Target, spermine/spermidine acetyltransferase from Gammaproteobacteria: MSEIVVRHVETTDAQALQQLYSQPALYRDTLHLPLQSIELWQRRLAEQPPGMHNLVACLDGQLVGQLAVELNQRVRRRHVATFGLGVDSRYQGQGIGSSLMQAMIDICDSWAAIERIELTVFTDNQAAIALYRKFGFEIEGTSRRYAMRDGVLVDAYHMARFRSAQANGDA

Starting design, a 69-residue minibinder: DFVYRYGDATMRVEDGRARLSAKGYDDPEARRLIARFEREFAEAGPLSPDDQIIFFFRFNQALRRARAR

Computed backbone of the complex, before any changes:
């Protein structure tokens, strides 16, 4: 029997997060650099900025996913959250990403009074785009030459989800 | 076979069936929602893990709406 548990990150997760983001499938599709140190992750976890929440997903006790959501701290944008998602490539298709998305949306919709959740995703990341569409995200625009990946510039979509547009989004 | 947990709610999926529970939701309305969602899961046919989580999310939202009334 497999169990997926979503929880907030703890400082002792630094090594597992370093190992997660050492995978090419993860750092190539995010803005993380390859070869990040455990010390870098220790500092990120110790010095999280206001409004940042790091969620992790564990499958049978093993950390296999991470979602960082930032609640915007600017007065005129406090209704907005932005996030990034990484799931261990060996566990894709097992609900890890969906479990993290559910937890984030619950925090945003029911506790943080967020109306708009936004993200940036590379245009060739079809699996991530499909997942986001299932959660009500839609593409709002494209940034050309958005990021460098392995010597080649890649484009990115900007996607957003609105709480008020969801049929069953009231808490 | 999977177990999904969030807050006080649990969804256990075995053999194409879901068993839902929610700690602290003991009233007749909560029991009706649980039975309804378990029936909906069985009638939906096989769901991918992603769609199972979306289903579980809908259940959690329905429980919260019922309590807020």
């Amino acid at each position: 029997m497999s169990e997926i548990v979503v929880r907030h990150v703890e400082t002792t997760d630094a090594q597992a997060l370093q190992q997660l983001y050492s995978q090419p499938a993860l750092y190539r599709d995010t803005l993380h650099l390859p070869l990040q140190s455990i010390e870098l992750w220790q500092r990120r976890l110790a010095e999280q900025p206001p409004g940042m929440h790091n969620l992790v997903a564990c499958l049978d006790g093993q950390l296999v996913g991470q979602l960082a959501v930032e609640l915007n701290q600017r007065v005129r944008r406090r209704h907005v959250a932005t996030f990034g998602l990484g799931v261990d490539s060996r566990y894709q298709g097992q609900g890890i990403g969906s479990s993290l998305m559910q937890a984030m949306i619950d925090i945003c919709d029911s506790w943080a009074a967020i109306e708009r959740i936004e993200l940036t995703v590379f245009t060739d990341n079809q699996a991530a785009i499909a997942l986001y569409r299932k959660f009500g995200f839609e593409i709002e625009g494209t940034s050309r030459r958005y990021a460098m990946r392995d010597g080649v510039l890649v484009d990115a979509y900007h996607m957003a989800r609105f709480r008020s547009a969801q049929a069953n989004g009231d808490a | 076979d999977f177990v999904y947990r969030y807050g006080d709610a649990t969804m256990r999926v075995e053999d194409g069936r879901a068993r839902l529970s929610a700690k602290g939701y003991d009233d007749p309305e909560a029991r009706r929602l649980i039975a309804r969602f378990e029936r909906e899961f069985a009638e939906a046919g096989p769901l991918s893990p992603d769609d199972q989580i979306i289903f579980f999310f809908r259940f959690n939202q329905a429980l919260r709406r019922a309590r807020a009334r």

The site on the target combined its N-terminus and first strand (Met1 to Val6), a loop at Gln94 and Gly95, and a helical face running from Ser98 to Trp111, with Lys134 nearby. All structures and outcomes here came from computation, and none was measured experimentally.

Each step edited the incumbent, meaning the best design so far, and was compared with it. The first incumbent was the starting design, which could not be placed reliably on the target.

## Step 1: Asp1Asn

Put simply, Asp1Asn was predicted to leave the binder sticking to the target about as before. The edit removed a negative charge from the binder's N-terminal loop while keeping the side chain's size. Neither version had a reliable pose, and the edit was not kept.

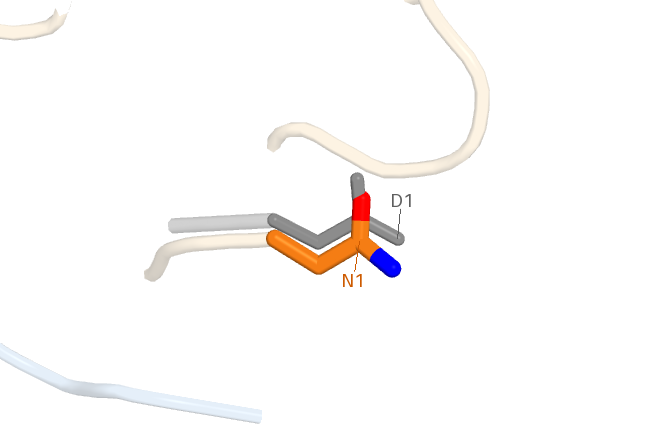
Asp1Asn is shown with the old side chain in gray and the new one in orange; target residues, blue in the close-ups, are too distant to appear here. These views use one predicted model apiece and draw its polar contacts as dashes; some don't hold up in repeat predictions, and the text doesn't count them.

## Step 2: Phe56Val

In the Phe56Val variant, the predicted interaction with the target was weakened. An aromatic ring in the binder's second helix gave way to a small branched side chain. With neither design confidently docked, no contact could explain the loss, and Phe56 stayed.

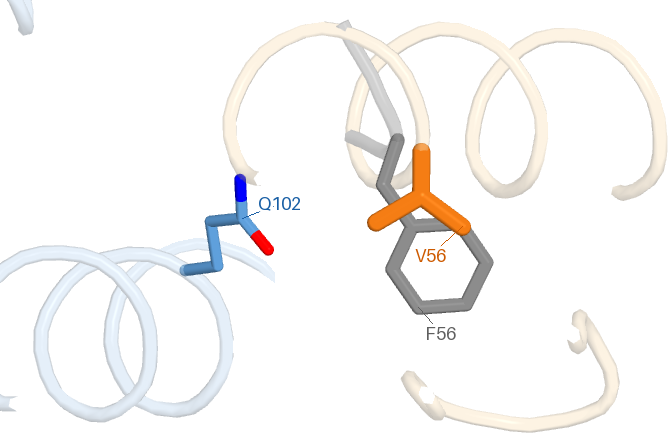
Phe56Val is shown with target Gln102.

## Step 3: Ile53Leu

What Ile53Leu did, basically, was reduce predicted binding. The two side chains are equal in size and similarly hydrophobic, so branching may have mattered at this position in the binder's second helix. There was no dependable pose to check that against, and the edit was dropped.

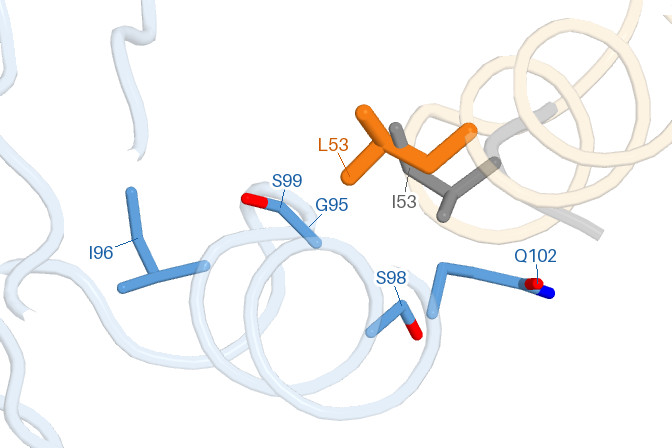
Ile53Leu is shown among target Gly95, Ile96, Ser98, Ser99 and Gln102.

## Step 4: Arg5Glu

Arg5Glu was predicted to make the binder stick less tightly. It turned a positive charge on the binder's first strand into a negative one, which might suit a site containing target Glu3 poorly. Both placements were uncertain, so this was only an inference. Arg5 was retained.

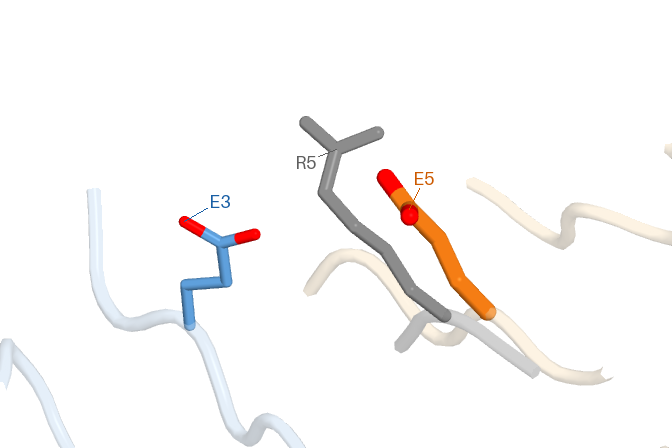
Arg5Glu is shown with target Glu3.

## Step 5: Arg5Asp/Tyr6Gln

In the Arg5Asp/Tyr6Gln variant, the computed interaction was weakened. The binder's first strand again received an acid at position 5, and it also lost the neighbouring aromatic ring. The result agreed with step 4, but the two edits could not be separated and no trustworthy pose emerged. Neither was kept.

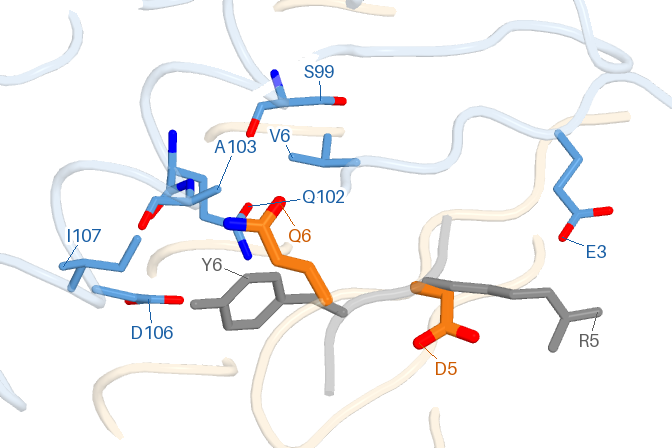
Arg5Asp/Tyr6Gln is shown with target residues including Glu3, Val6, Ala103 and Asp106.

## Step 6: Val3Tyr

Val3Tyr reduced predicted binding. A large aromatic side chain replaced a compact one that is well suited to strands. The added bulk may have been unwelcome on the binder's first strand, although the binding geometry remained unresolved. The starting design stayed the incumbent.

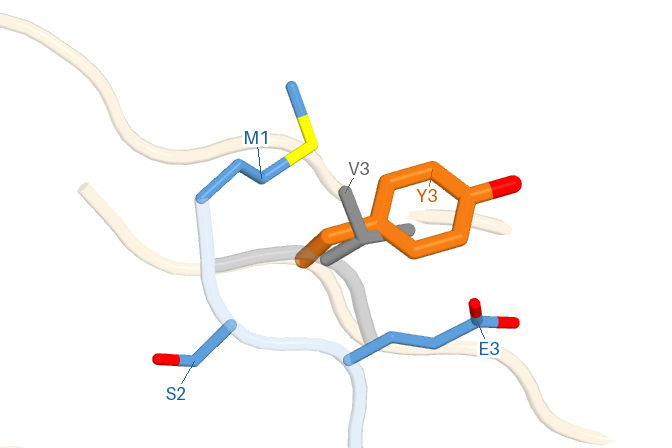
Val3Tyr is shown beside target Met1, Ser2 and Glu3.

## Step 7: Phe56Asp

Put simply, Phe56Asp left the binder's predicted hold on the target about as it was, and the edit was not adopted. Since a charged residue was tolerated at this helical position where valine was not, lost hydrophobicity could hardly explain step 2. There was still no reliable pose to account for the difference.

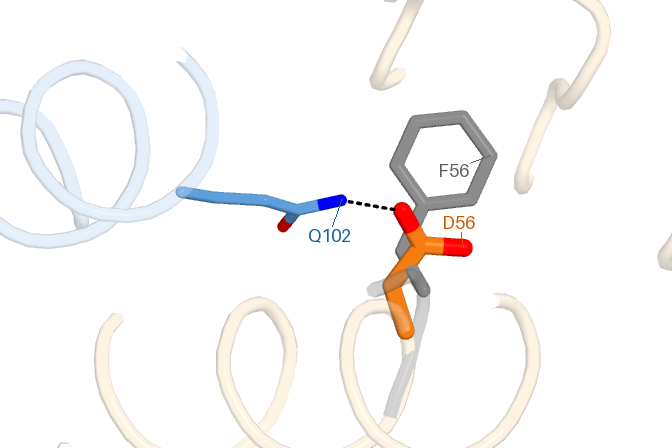
Phe56Asp is shown with target Gln102.

## Step 8: Tyr4Val

In the Tyr4Val variant, the predicted interaction was strengthened, and this design became the incumbent. For the first time the binder took up a well-defined position, with its Val4 resting against target Ile4. Next to it on the first strand, binder Val3 formed backbone hydrogen bonds with target Ser2 and Ile4, pairing the strands of the two proteins.

Valine favors an extended backbone and makes a compact hydrophobic partner for isoleucine. The larger tyrosine may have kept the strands from coming together.

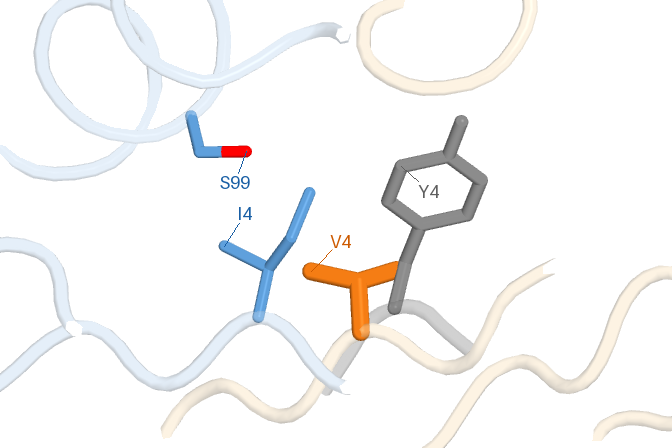
Tyr4Val is shown with target Ile4 and Ser99.

## Step 9: Val3His/Asp51Gln

What Val3His/Asp51Gln did was reduce modelled binding. On the binder's first strand, His3 kept valine's backbone hydrogen bonds and its packing against target Met1 and Glu3, and added a hydrogen bond to that glutamate. In the second helix, binder Asp51 had formed a salt bridge with target Lys134, whereas the neutral Gln51 found no lasting partner.

Binder Phe2 also shifted from target Ser2 to Ile4, while binder Val4 and Arg5 lost their packing against target Ile4 and Glu3, respectively. The new hydrogen bond apparently did not make up for the losses, though neither edit could be blamed alone. Both were dropped.

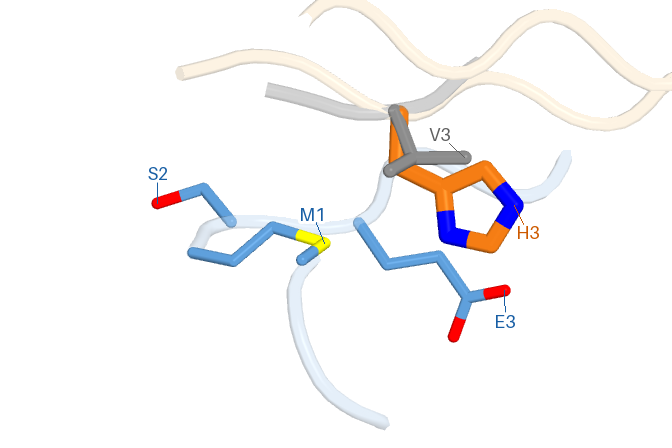
Val3His is shown beside target Met1, Ser2 and Glu3.

## Step 10: Pro49Arg

Pro49Arg was predicted to make the binder stick far more tightly, and it was carried forward. Proline, in the binder's second helix, had simply lain against target Gln94. Arginine kept that contact and added a hydrogen bond to the backbone of the same residue. Its long side chain ends in hydrogen-bond donors, which probably suited an exposed carbonyl in this target loop.

Elsewhere, binder Arg64 exchanged a hydrogen bond to target Ser110 for packing against target Trp111. The large gain came even though binder Phe2 loosened from target Ser2 and binder Asp51 lost its salt bridge to target Lys134, suggesting that this bridge was dispensable.

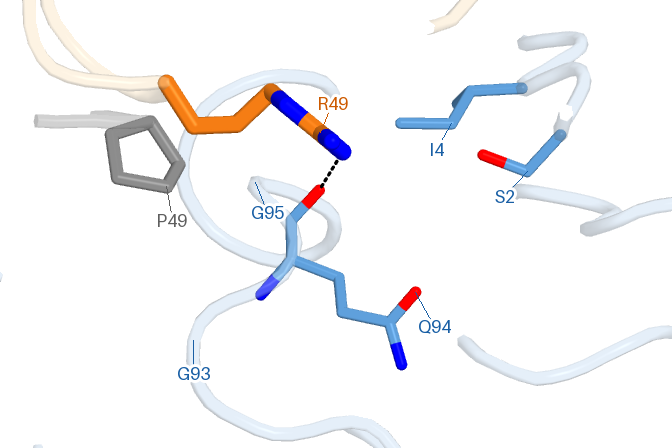
Pro49Arg is shown with target Ser2, Ile4, Gly93, Gln94 and Gly95.

## Step 11: Phe2Ile

In the Phe2Ile variant, the predicted interaction was preserved at about the same level. Phe2, on the binder's first strand, had only grazed target Met1, Ser2 and Ile4. Isoleucine settled against target Ile4, but binder Val4 lost its packing there, so one hydrophobic contact seems to have replaced another. The incumbent was unchanged.

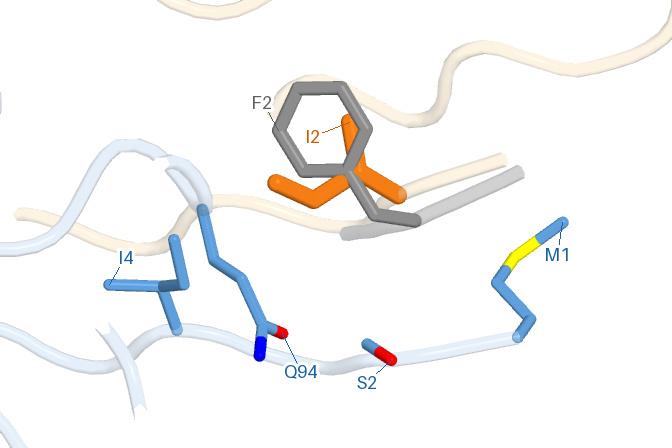
Phe2Ile is shown with target Met1, Ser2, Ile4 and Gln94.

## Step 12: Arg49His

What Arg49His did, basically, was cut predicted binding sharply. Arginine's packing against target Gln94 and its hydrogen bond to that backbone gave way to glancing contacts with target Gly93 and Gln94. Binder Ile53, a helical turn away, also came off target Gly95. Histidine was probably too short to reach the loop as arginine had, and Arg49 stayed.

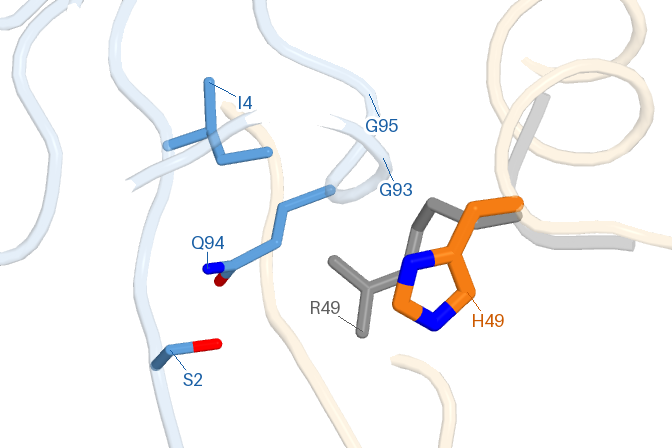
Arg49His is shown with target Ser2, Ile4, Gly93, Gln94 and Gly95.

## Step 13: Ala18Pro

Put simply, Ala18Pro was predicted to make the binder stick less tightly, and it was rejected. Neither residue, on the binder's third strand, made a persistent target contact. A new contact between binder Arg65 and target Ala171 did not explain the decline. Proline lacks a backbone amide hydrogen, so it may have disturbed the binder's own sheet.

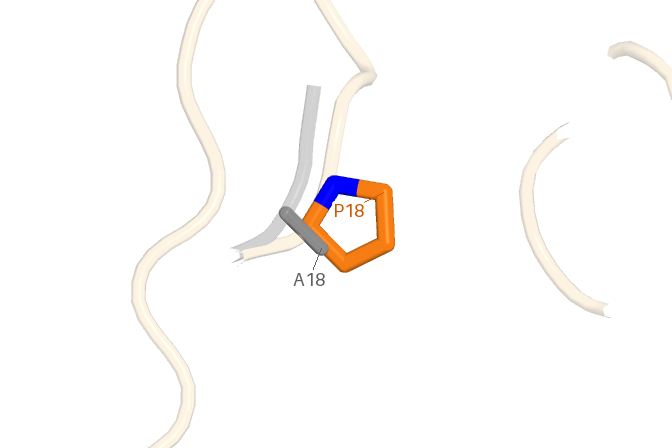
Ala18Pro is shown, with no target residue near enough to draw.

## Step 14: Gly7Tyr

In the Gly7Tyr variant, the computed interaction was greatly weakened. Position 7 lay in the loop after the binder's first strand and had no stable target contact before or after, yet binder Arg64 lost its packing against target Trp111. Glycine allows turns that other residues make with difficulty, so tyrosine may have distorted the fold. Gly7 was retained.

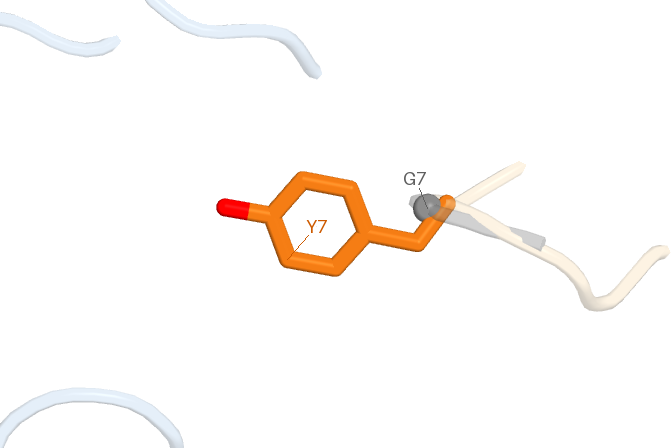
Gly7Tyr is shown, with no target residue within drawing distance.

## Step 15: Phe2Gln/Phe57Tyr

Phe2Gln/Phe57Tyr reduced predicted binding by a large margin, and the binder could no longer be placed with confidence. Binder Phe2 had made only light contact, whereas Phe57, in its second helix, had rested against target Gln102 and Ala103. An added hydroxyl may have fitted poorly there, or glutamine may have removed hydrophobic support that isoleucine had preserved in step 11. The causes could not be separated, and both edits were dropped.

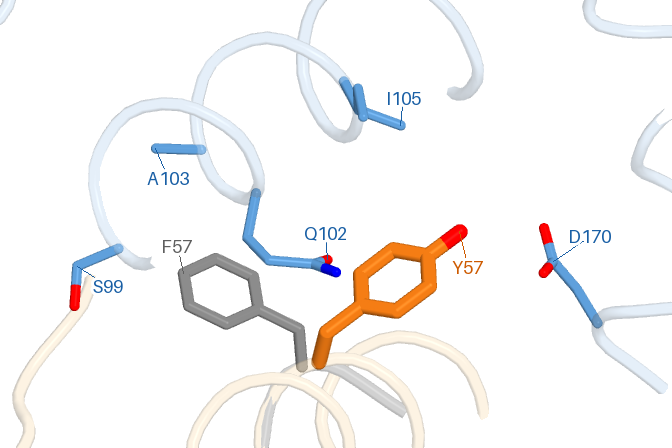
Phe57Tyr is shown with the variant laid onto the earlier design's pose, near target Ser99, Gln102, Ala103, Ile105 and Asp170.

## Step 16: Asp1Met/Ile54Gln

Asp1Met/Ile54Gln was predicted to make the binder stick more tightly, and both edits entered the incumbent. At the binder's N-terminus, aspartate had only brushed target Met1 and Ser2. Methionine packed against target Met1 and formed a backbone hydrogen bond with target Ser2, extending the strand pairing. In the binder's second helix, Ile54 had leaned on target Phe135, while Gln54 lay against target Gln102, a polar neighbour.

Binder Phe2 took over from binder Val4 in packing against target Ile4. Binder Glu14 lost its packing against target Met1, and binder Arg49 lost its packing against target Gln94 but kept the hydrogen bond. The longer pairing and the new helical contact could each have helped, but neither edit was tried alone.

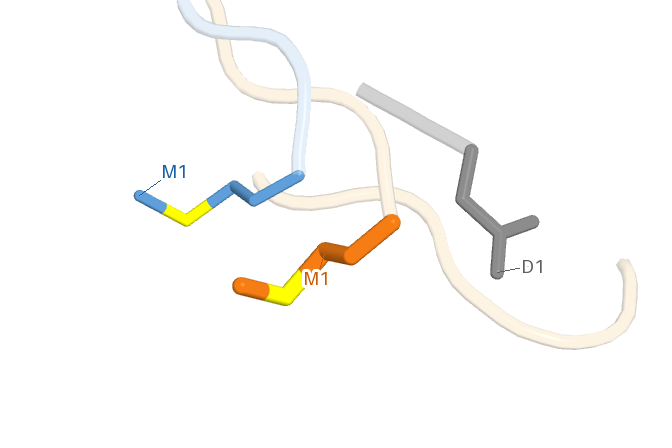
Asp1Met is shown with target Met1.

## Step 17: Val4Trp/Tyr6Leu

In the Val4Trp/Tyr6Leu variant, the predicted interaction was greatly weakened, and no reliable pose remained. On the binder's first strand, Val4 had been only lightly touching target Ile4. Binder Tyr6 had packed against target Val6, Ala103 and Asp106 and hydrogen-bonded to that aspartate.

Leucine offers neither the ring nor the hydroxyl, and tryptophan may have crowded position 4 as tyrosine seemed to earlier. Either edit or both could have caused the loss, and neither was kept.

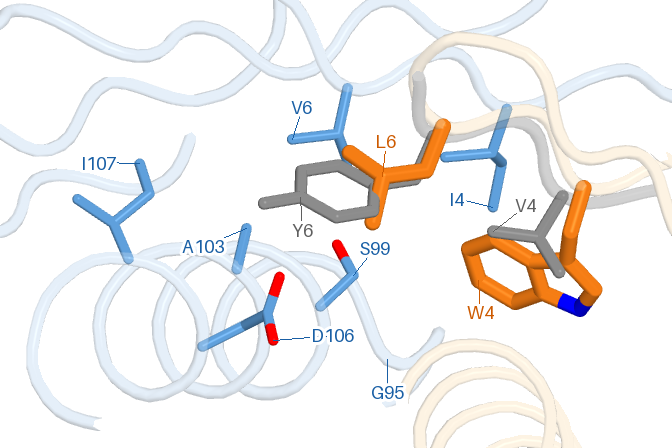
Val4Trp/Tyr6Leu is shown with target residues including Ile4, Val6, Ser99, Ala103 and Asp106.

## The final design

The best design carried Asp1Met/Tyr4Val/Pro49Arg/Ile54Gln. It had a confidently modelled interface and was predicted to bind far better than the start.

Final sequence: MFVVRYGDATMRVEDGRARLSAKGYDDPEARRLIARFEREFAEAGPLSRDDQIQFFFRFNQALRRARAR

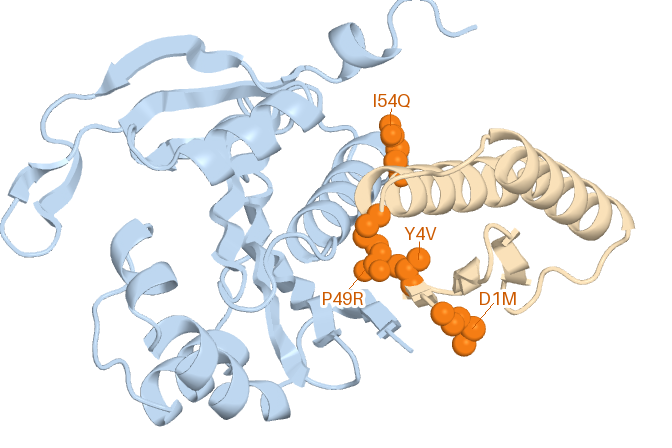
The whole final complex is shown with the target in pale blue, the binder in pale orange and the side chains that differ from the start as orange spheres.

## What this target wants from a binder

The predictions favored a binder strand paired with the target's N-terminal strand. Binder Met1, Val3 and Arg5 supplied backbone hydrogen bonds along target Ser2, Ile4 and Val6. The preferred binder side chains were a hydrophobic residue at position 2, compact valines at 3 and 4, arginine at 5 for a salt bridge with target Glu3, and tyrosine at 6 to span target Val6, Ala103 and Asp106. Methionine at 1 was favored together with glutamine at 54.

On the binder's second helix, the clearest preference was for a long hydrogen-bond donor, arginine, at position 49 to reach the backbone of target Gln94. Hydrophobic binder Ile53 covered target Gly95 and Ser99, binder Phe57 covered target Gln102 and Ala103, and binder Gln54 also met Gln102. Three polar binder residues, never edited, completed the modelled interface: Asp50 with target Ser98 and Lys134, Gln61 with target Ser110, and Arg64 with target Asp106 and Trp111.

The predictions disfavored bulky rings at binder positions 3 and 4, an acid at 5, histidine or proline at 49, leucine at 53 and valine at 56. Replacing Tyr6 or Phe57 also fared poorly, though these were only ever changed alongside another edit. Away from the interface, the predictions favored keeping glycine in the loop at 7 and keeping proline out of the strand at 18.